The starting design was a 67-residue minibinder against an SRPBCC family protein from Chloroflexota, and it met the target with two helices and a C-terminal loop.

Target sequence: MSSSIYVDAPAERVWKLIDEARYWPEWSTICVKVWGAPDEDGWQRGHRFGFLLRIGGRQIPFFVTITRVEAGKLIKWHSTKFTITAVRSISVESEGNGCRVTDSKCFSSYLLPIGLAYPRGIIRTMTESWLSEIKNEAESHE

Starting binder: GDEDDEEMDRMEARFDRAIRATIRDADRRVRRLAKRLGLSDKEFRRIRRLAIAAEVLRFLDGFDVRR

Co-folded model of the target and the binder:
Amino acid sequence: MSSSIYVDAPAERVWKLIDEARYWPEWSTICVKVWGAPDEDGWQRGHRFGFLLRIGGRQIPFFVTITRVEAGKLIKWHSTKFTITAVRSISVESEGNGCRVTDSKCFSSYLLPIGLAYPRGIIRTMTESWLSEIKNEAESHE
Amino acid sequence: GDEDDEEMDRMEARFDRAIRATIRDADRRVRRLAKRLGLSDKEFRRIRRLAIAAEVLRFLDGFDVRR
């Protein structure tokens, strides 16, 4: 499942918001808390961190490992917990005078009907809210 | 820092234990039911999946890191 939004701000400003995950809870209502986010050294493949997401009125923790980083463009991570696999990528691409942010999520399990735990409509709404918060934060700081 | 990493590890361990216990308990209950009712392997697998899903959903609904 993938969602995107246009942001009327430089790609570098938007990337900084994504890159500095320790501050996500300060501007997002979707991300309540972050653990183990990197400091100024940045993201590297294999780095572990965690975050607490508000999904359907529930606060659910995720503990993930970075699988790909393209500085200024893309960060990707995954987690597998007892048959539940979650993969997420966030990318920023210049578009016109601003940029486009794309957030892609995949949850799957061979034993659990993940659609009951993470209904696509709730995940889509959460993701669109997260993207709107990124847009608002990036555009309000000139 | 080190304390933030330790907090993450403790929370992850707590979450992992709770998920595994939830699944184990659901599986155990369905196995007892399957024996009592004489369910086929296919019926057992279907009911097990539903039971595990229901209990995992219940766990997620009740989990709150703020407490």
């Amino acid at each position: 499942m993938s969602s995107s939004i246009y942001v009327d701000a430089p790609a570098e400003r938007v990337w900084k918001l994504i890159d500095e995950a320790r501050y996500w809870p300060e501007w997002s209502t979707i991300c309540v808390k972050v653990w183990g986010a990197p400091d100024e050294d940045g993201w590297q493949r294999g780095h572990r961190f965690g975050f607490l997401l508000r999904i359907g009125g529930r606060q659910i923790p995720f503990f993930v490992t970075i699988t790909r980083v393209e500085a200024g463009k893309l960060i990707k991570w995954h987690s597998t917990k007892f048959t539940i696999t979650a993969v997420r990528s966030i990318s920023v691409e210049s578009e016109g005078n601003g940029c486009r942010v794309t957030d892609s999520k995949c949850f799957s399990s061979y034993l659990l009907p993940i659609g009951l735990a993470y209904p696509r409509g709730i995940i889509r709404t959460m993701t669109e809210s997260w993207l709107s918060e990124i847009k608002n934060e990036a555009e309000s700081h000139e | 820092g080190d304390e933030d990493d330790e907090e993450m590890d403790r929370m992850e361990a707590r979450f992992d234990r709770a998920i595994r216990a939830t699944i184990r308990d659901a599986d155990r209950r369905v196995r007892r039911l399957a024996k009592r009712l004489g369910l086929s392997d296919k019926e057992f697998r279907r009911i097990r999946r539903l039971a595990i899903a229901a209990e995992v959903l219940r766990f997620l609904d009740g989990f709150d890191v703020r407490r």

Helix 1 lay across the target's strands. Binder M8, M11 and F15 covered a hydrophobic patch around target W35, P61 and F63, and acidic residues lined its rim: binder E7 paired with target K33, D9 with R48, E12 with R48 and K81, and D16 with K81. Helix 2 reached target L112, L116 and A117, while the loop rested against target L52, Q59 and P61. Nothing here was measured in a lab: the structures are predictions, and each effect was judged from how the model rated the interface.

The first variant was D9E/E12N/V65M, and predicted affinity fell sharply. The model could not place it reliably, so there were no new contacts to read. Asparagine lacks the charge that binder E12 had offered target R48 and K81, a plausible cause, although the other mutations may have contributed.

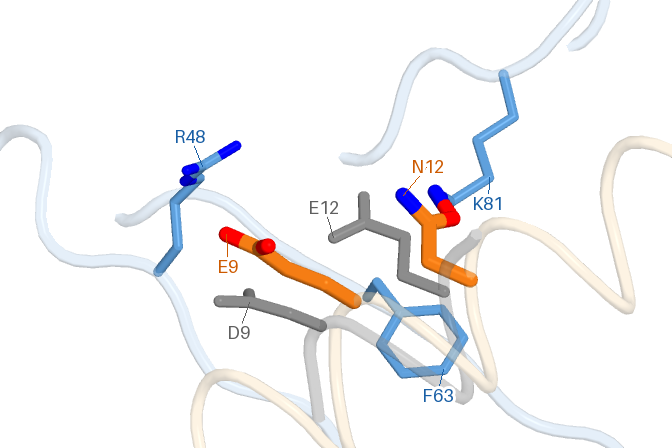
Binder E12N and D9E beside target R48, F63 and K81, with old side chains in gray, new ones in orange and target residues in blue. Dashes in these pictures mark polar contacts in a single prediction; a bond that most other predictions lack is treated as absent in the text.

M11I/R20L left predicted affinity about where it was. Binder I11 kept methionine's contacts with target W35 and F63 and added P61, while L20 reached target F82 from a previously idle position. Elsewhere, binder E7 lost its hydrogen bond to target W35 and helix 2 lost some packing, so gains and losses may have cancelled.

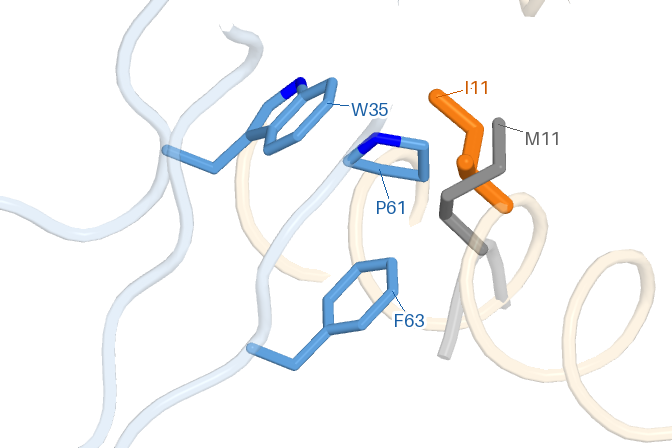
Binder M11I with target W35, P61 and F63.

With M8V/F15N, modelled affinity dropped steeply, and no dependable pose emerged. Binder M8 had lain against target W35, R48, F49 and F63, and F15 against target P61 and F63. Shortening one and making the other polar probably left that patch poorly covered.

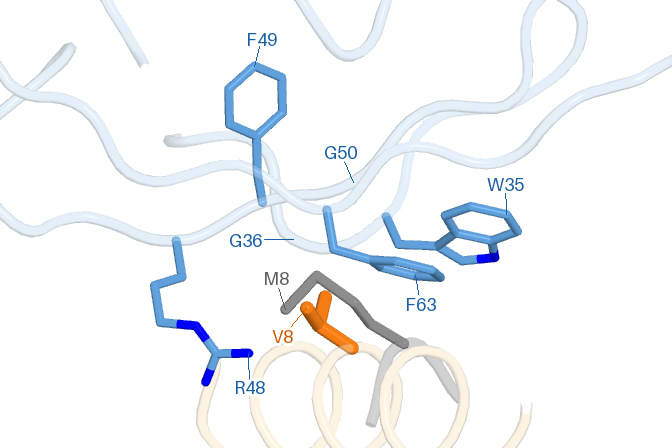
Binder M8V among target W35, R48, F49 and F63.

F15Y raised predicted affinity and became the working design. Tyrosine preserved the ring's packing on target P61 and F63 and extended it to K81. An aromatic ring with a polar tip seems suited to this spot, where hydrophobic surface gives way to a lysine.

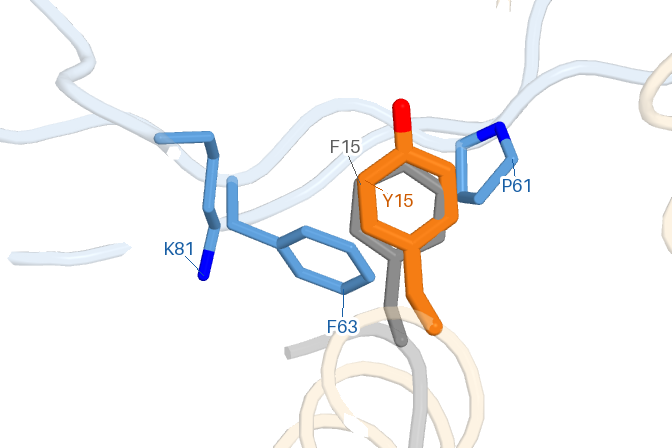
Binder F15Y with target P61, F63 and K81.

Adding D4L/D64A caused a large fall in computed affinity and left the binder's placement uncertain. Binder D4 had touched target W35 and hydrogen-bonded to the backbone of G36, while binder D64 had leaned on target R58. Neither new side chain offers a charge or a hydrogen bond, but either mutation could have been responsible.

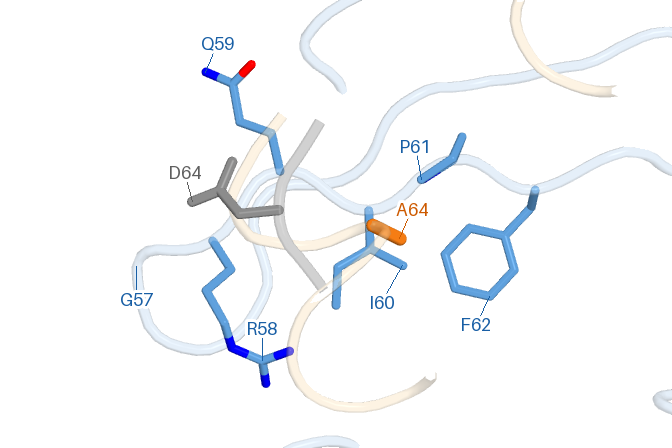
Binder D64A, laid onto the earlier design's pose, beside target G57 through F62.

Predicted affinity also fell far with D9E/E12V, which had no trustworthy pose. D9E retained the charge that had paired with target R48, whereas valine could not replace binder E12's salt bridges to target R48 and K81. That made position 12 the likelier culprit, without isolating it.

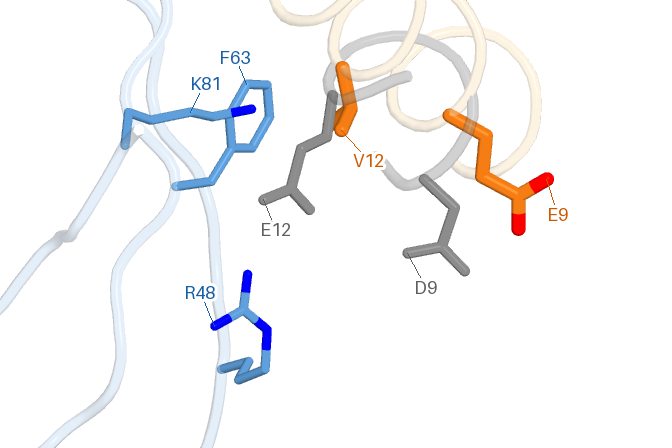
Binder E12V and D9E near target R48, F63 and K81.

D61L made no real difference to predicted affinity and was set aside. Binder D61 had hydrogen-bonded through its backbone to target R58, and leucine instead lay against target P119, apparently an even trade.

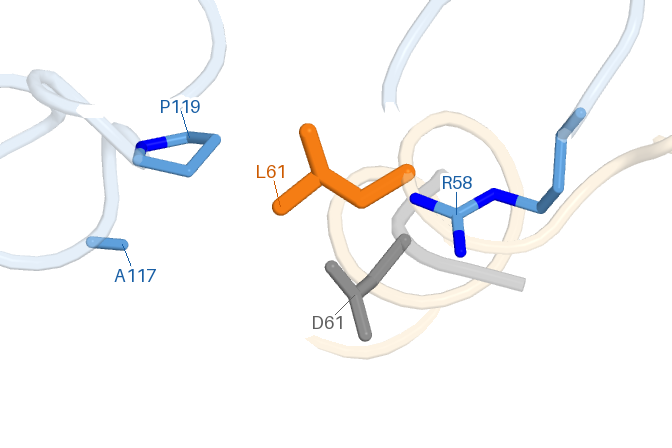
Binder D61L with target R58, A117 and P119.

M8F/I19L brought a rise in modelled affinity, and both mutations joined F15Y in the working design. Binder F8 kept methionine's neighbours and also reached target G50. Binder I19 had only grazed target F82, whereas L19 settled against target K81. Fuller packing may explain the gain, though neither mutation can be credited alone. The rise came even though binder D9 lost its salt bridge to target R48.

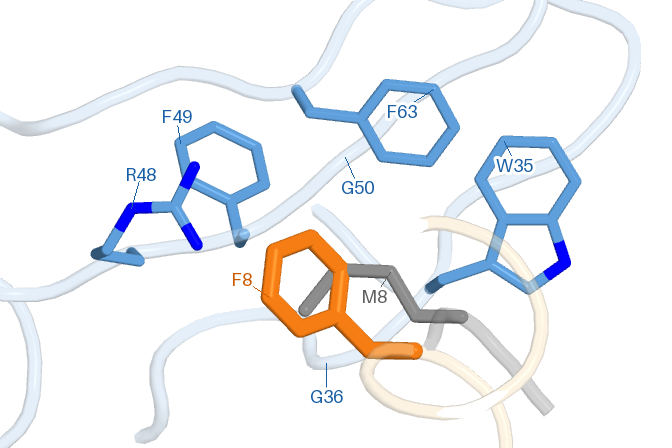
Binder M8F among target W35, R48, F49, G50 and F63.

On this new background, D61L again left predicted affinity essentially unchanged and was not kept. This time the binder exchanged a salt bridge with target R58 for the contact with target P119, with no evident net benefit.

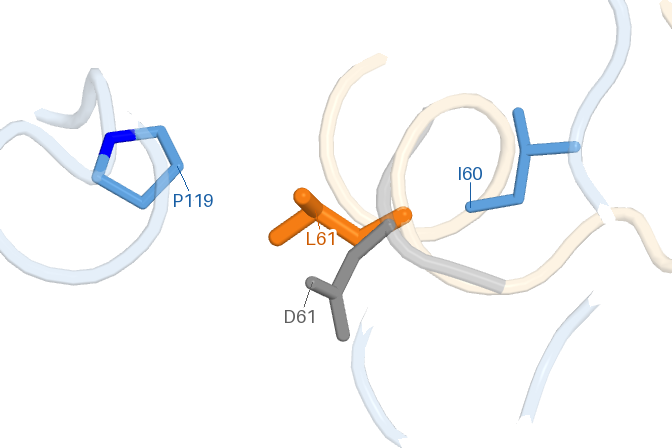
Binder D61L near target I60 and P119, with the old binder laid onto the new pose.

E12Y/A53G lowered computed affinity greatly, and the model found no convincing arrangement for the complex. Tyrosine removed the acid between target R48 and K81, as the earlier mutations at position 12 had. Binder A53 had only brushed target L112, but glycine tends to destabilize helices and may have added its own cost.

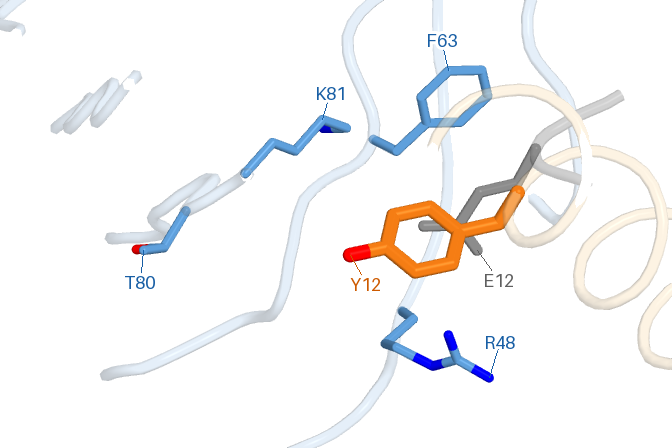
Binder E12Y with target R48, F63, T80 and K81.

Predicted affinity rose with D61L/V65A, and the pair was carried forward. Binder L61 again traded target R58 for P119. Binder V65 had touched target W35, L52 and P61, while A65 sat against target L52 and Q59 and formed a backbone-to-backbone hydrogen bond with Q59. Since D61L alone had been neutral on the same background, V65A appears to have made the difference, at least alongside L61. The smaller side chain probably let the loop draw closer to the target strand.

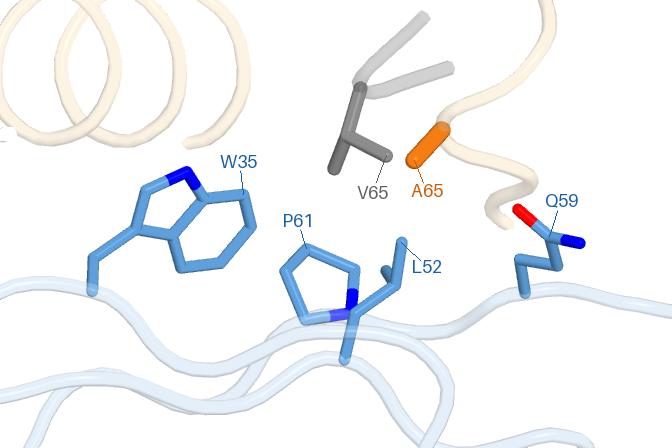
Binder V65A with target W35, L52, Q59 and P61.

D64N sent modelled affinity down sharply. Binder D64 had rested on target R58 and hydrogen-bonded to the backbone of Q59, but asparagine hardly reached Q59. The neighbouring hydrogen bonds from binder A65 to target Q59 and binder R66 to target G57 disappeared too. Aspartate and asparagine are nearly the same size, so the negative charge near target R58 probably helped hold the whole loop in place.

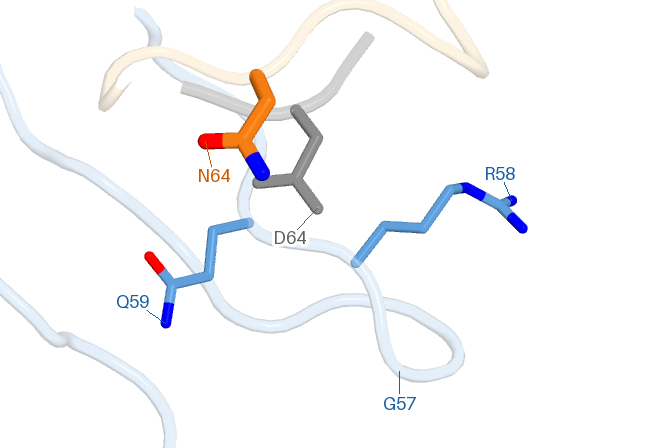
Binder D64N beside target G57, R58 and Q59.

Predicted affinity held steady with I23V, and the working design stayed as it was. Both side chains contacted target F82, suggesting that isoleucine's extra carbon added little.

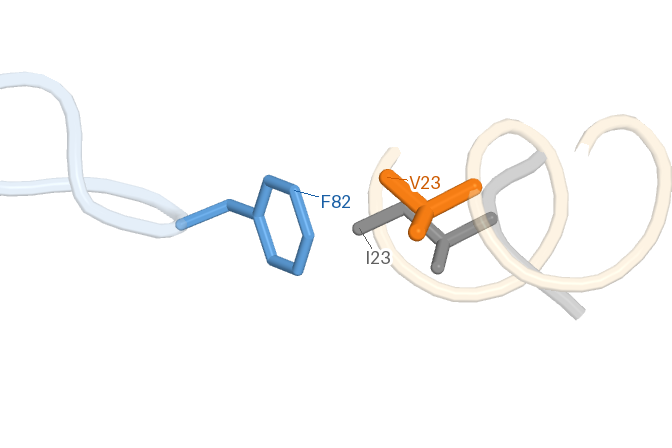
Binder I23V with target F82.

D4W/D5H/E7V produced a steep fall in expected affinity, with no reliable pose. Binder D5 had made no lasting contact, but D4 had engaged target W35 and G36, and E7 had engaged target K33 and W35. Stripping the acids from this end of helix 1 plausibly undid those polar interactions.

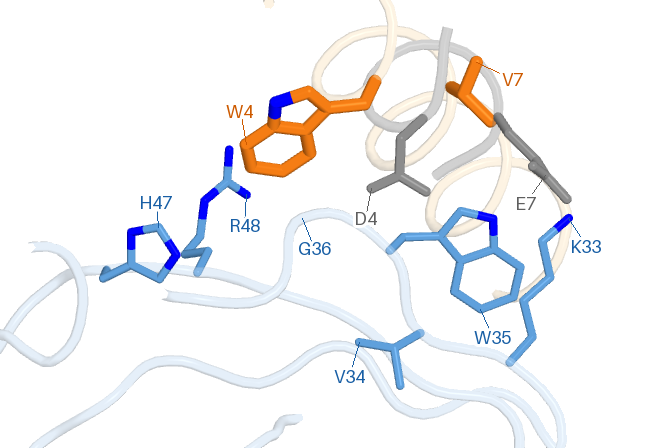
Binder D4W and E7V near target K33, W35, G36 and R48.

E7V by itself also cut predicted affinity heavily. Valine still touched target W35, but glutamate's hydrogen bond to that residue and its salt bridge to target K33 were gone. Binder D64 also lost its hold on target R58 and Q59. Hydrophobic contact alone seemed insufficient at position 7, and this mutation could have accounted for the preceding fall.

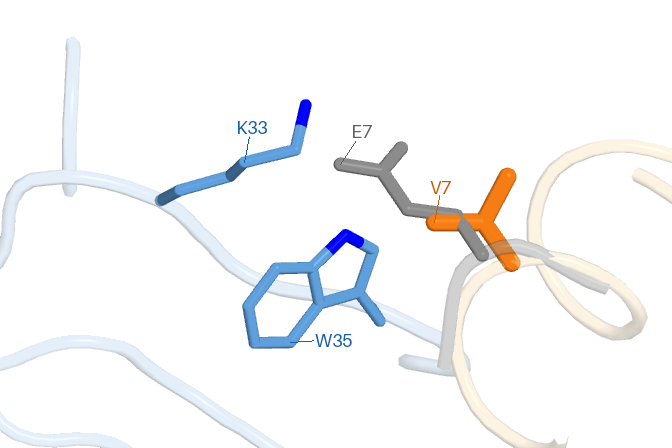
Binder E7V with target K33 and W35.

Next came I23V/L57R/G62T, which lifted computed affinity and became the working design. Binder L57 had packed against target I114 and A117. R57 lay along target A117 and P119 and hydrogen-bonded to the backbone of L116 and Y118. Binder V23 stayed on target F82, while T62 only skimmed target R58, to which glycine's backbone had hydrogen-bonded. Arginine's ability to reach exposed backbone carbonyls in a loop is an attractive explanation, but L57R was never tested alone.

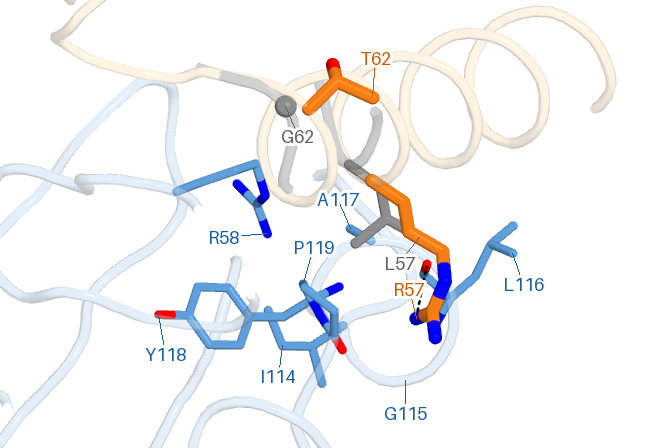
Binder L57R and G62T with target R58 and I114 through P119.

A65T led to a large drop in predicted affinity. Threonine kept alanine's backbone hydrogen bond with target Q59 and touched target L52 and P61. However, the backbones of binder L60, L61 and F63 lost their hydrogen bonds to target R58, and binder R67 came close to that same positive residue. Threonine branches like the original valine, and its bulk may have shifted the loop.

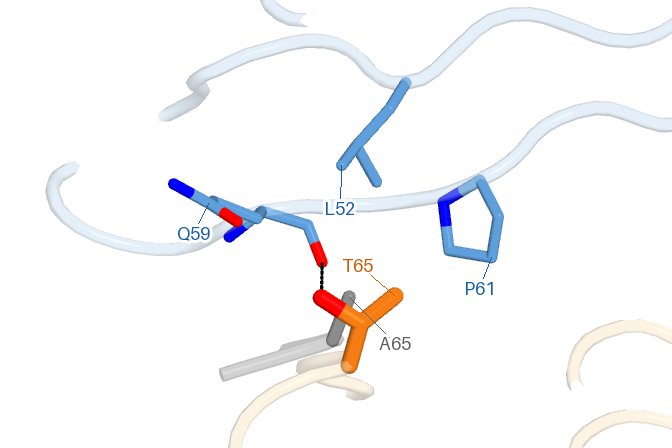
Binder A65T with target L52, Q59 and P61.

After F8L, modelled affinity was about the same, so F8 stayed. Leucine retained target W35, F49 and F63 as neighbours, giving up G50 and picking up R48. A large hydrophobic side chain appeared sufficient here even without a ring.

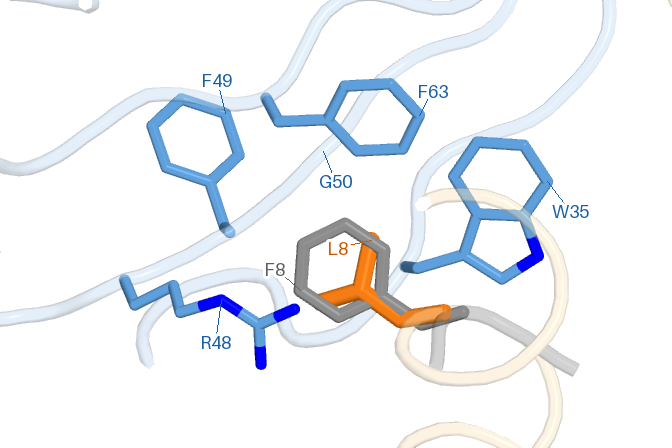
Binder F8L among target W35, R48, F49, G50 and F63.

The best design overall carried M8F/F15Y/I19L/I23V/L57R/D61L/G62T/V65A, and its predicted affinity was far above that of the start, with a confidently modelled interface.

Final binder: GDEDDEEFDRMEARYDRALRATVRDADRRVRRLAKRLGLSDKEFRRIRRLAIAAEVRRFLLTFDARR

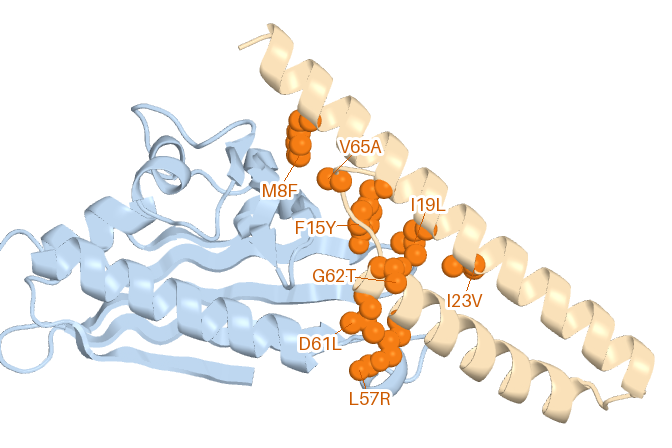
The whole final complex, with the target in pale blue, the binder in pale orange and side chains that differ from the start as orange spheres.

For this target, the predictions favor a helix that covers target W35, P61 and F63 with sizeable hydrophobic side chains: phenylalanine or leucine at binder position 8, methionine or possibly isoleucine at 11, and tyrosine at 15. Aliphatic residues at binder 19 and 23 extend that surface to target K81 and F82. Around it, they favor acids, with binder E7 facing target K33 and W35 and, on less direct evidence, binder E12 between target R48 and K81.

On helix 2, the best model used binder R49, I52 and A53 against the target stretch around L112, R57 to reach the backbone of target L116 and Y118, and L60 and L61 against target P119, although aspartate did about as well at 61. In the binder's loop, the predictions favor aspartate at 64 and a small alanine at 65, supporting hydrogen bonds along target G57 to Q59. The changes to avoid are neutralizing binder positions 7, 12 or 64, placing a branched side chain at 65, and shrinking positions 8 and 15 together.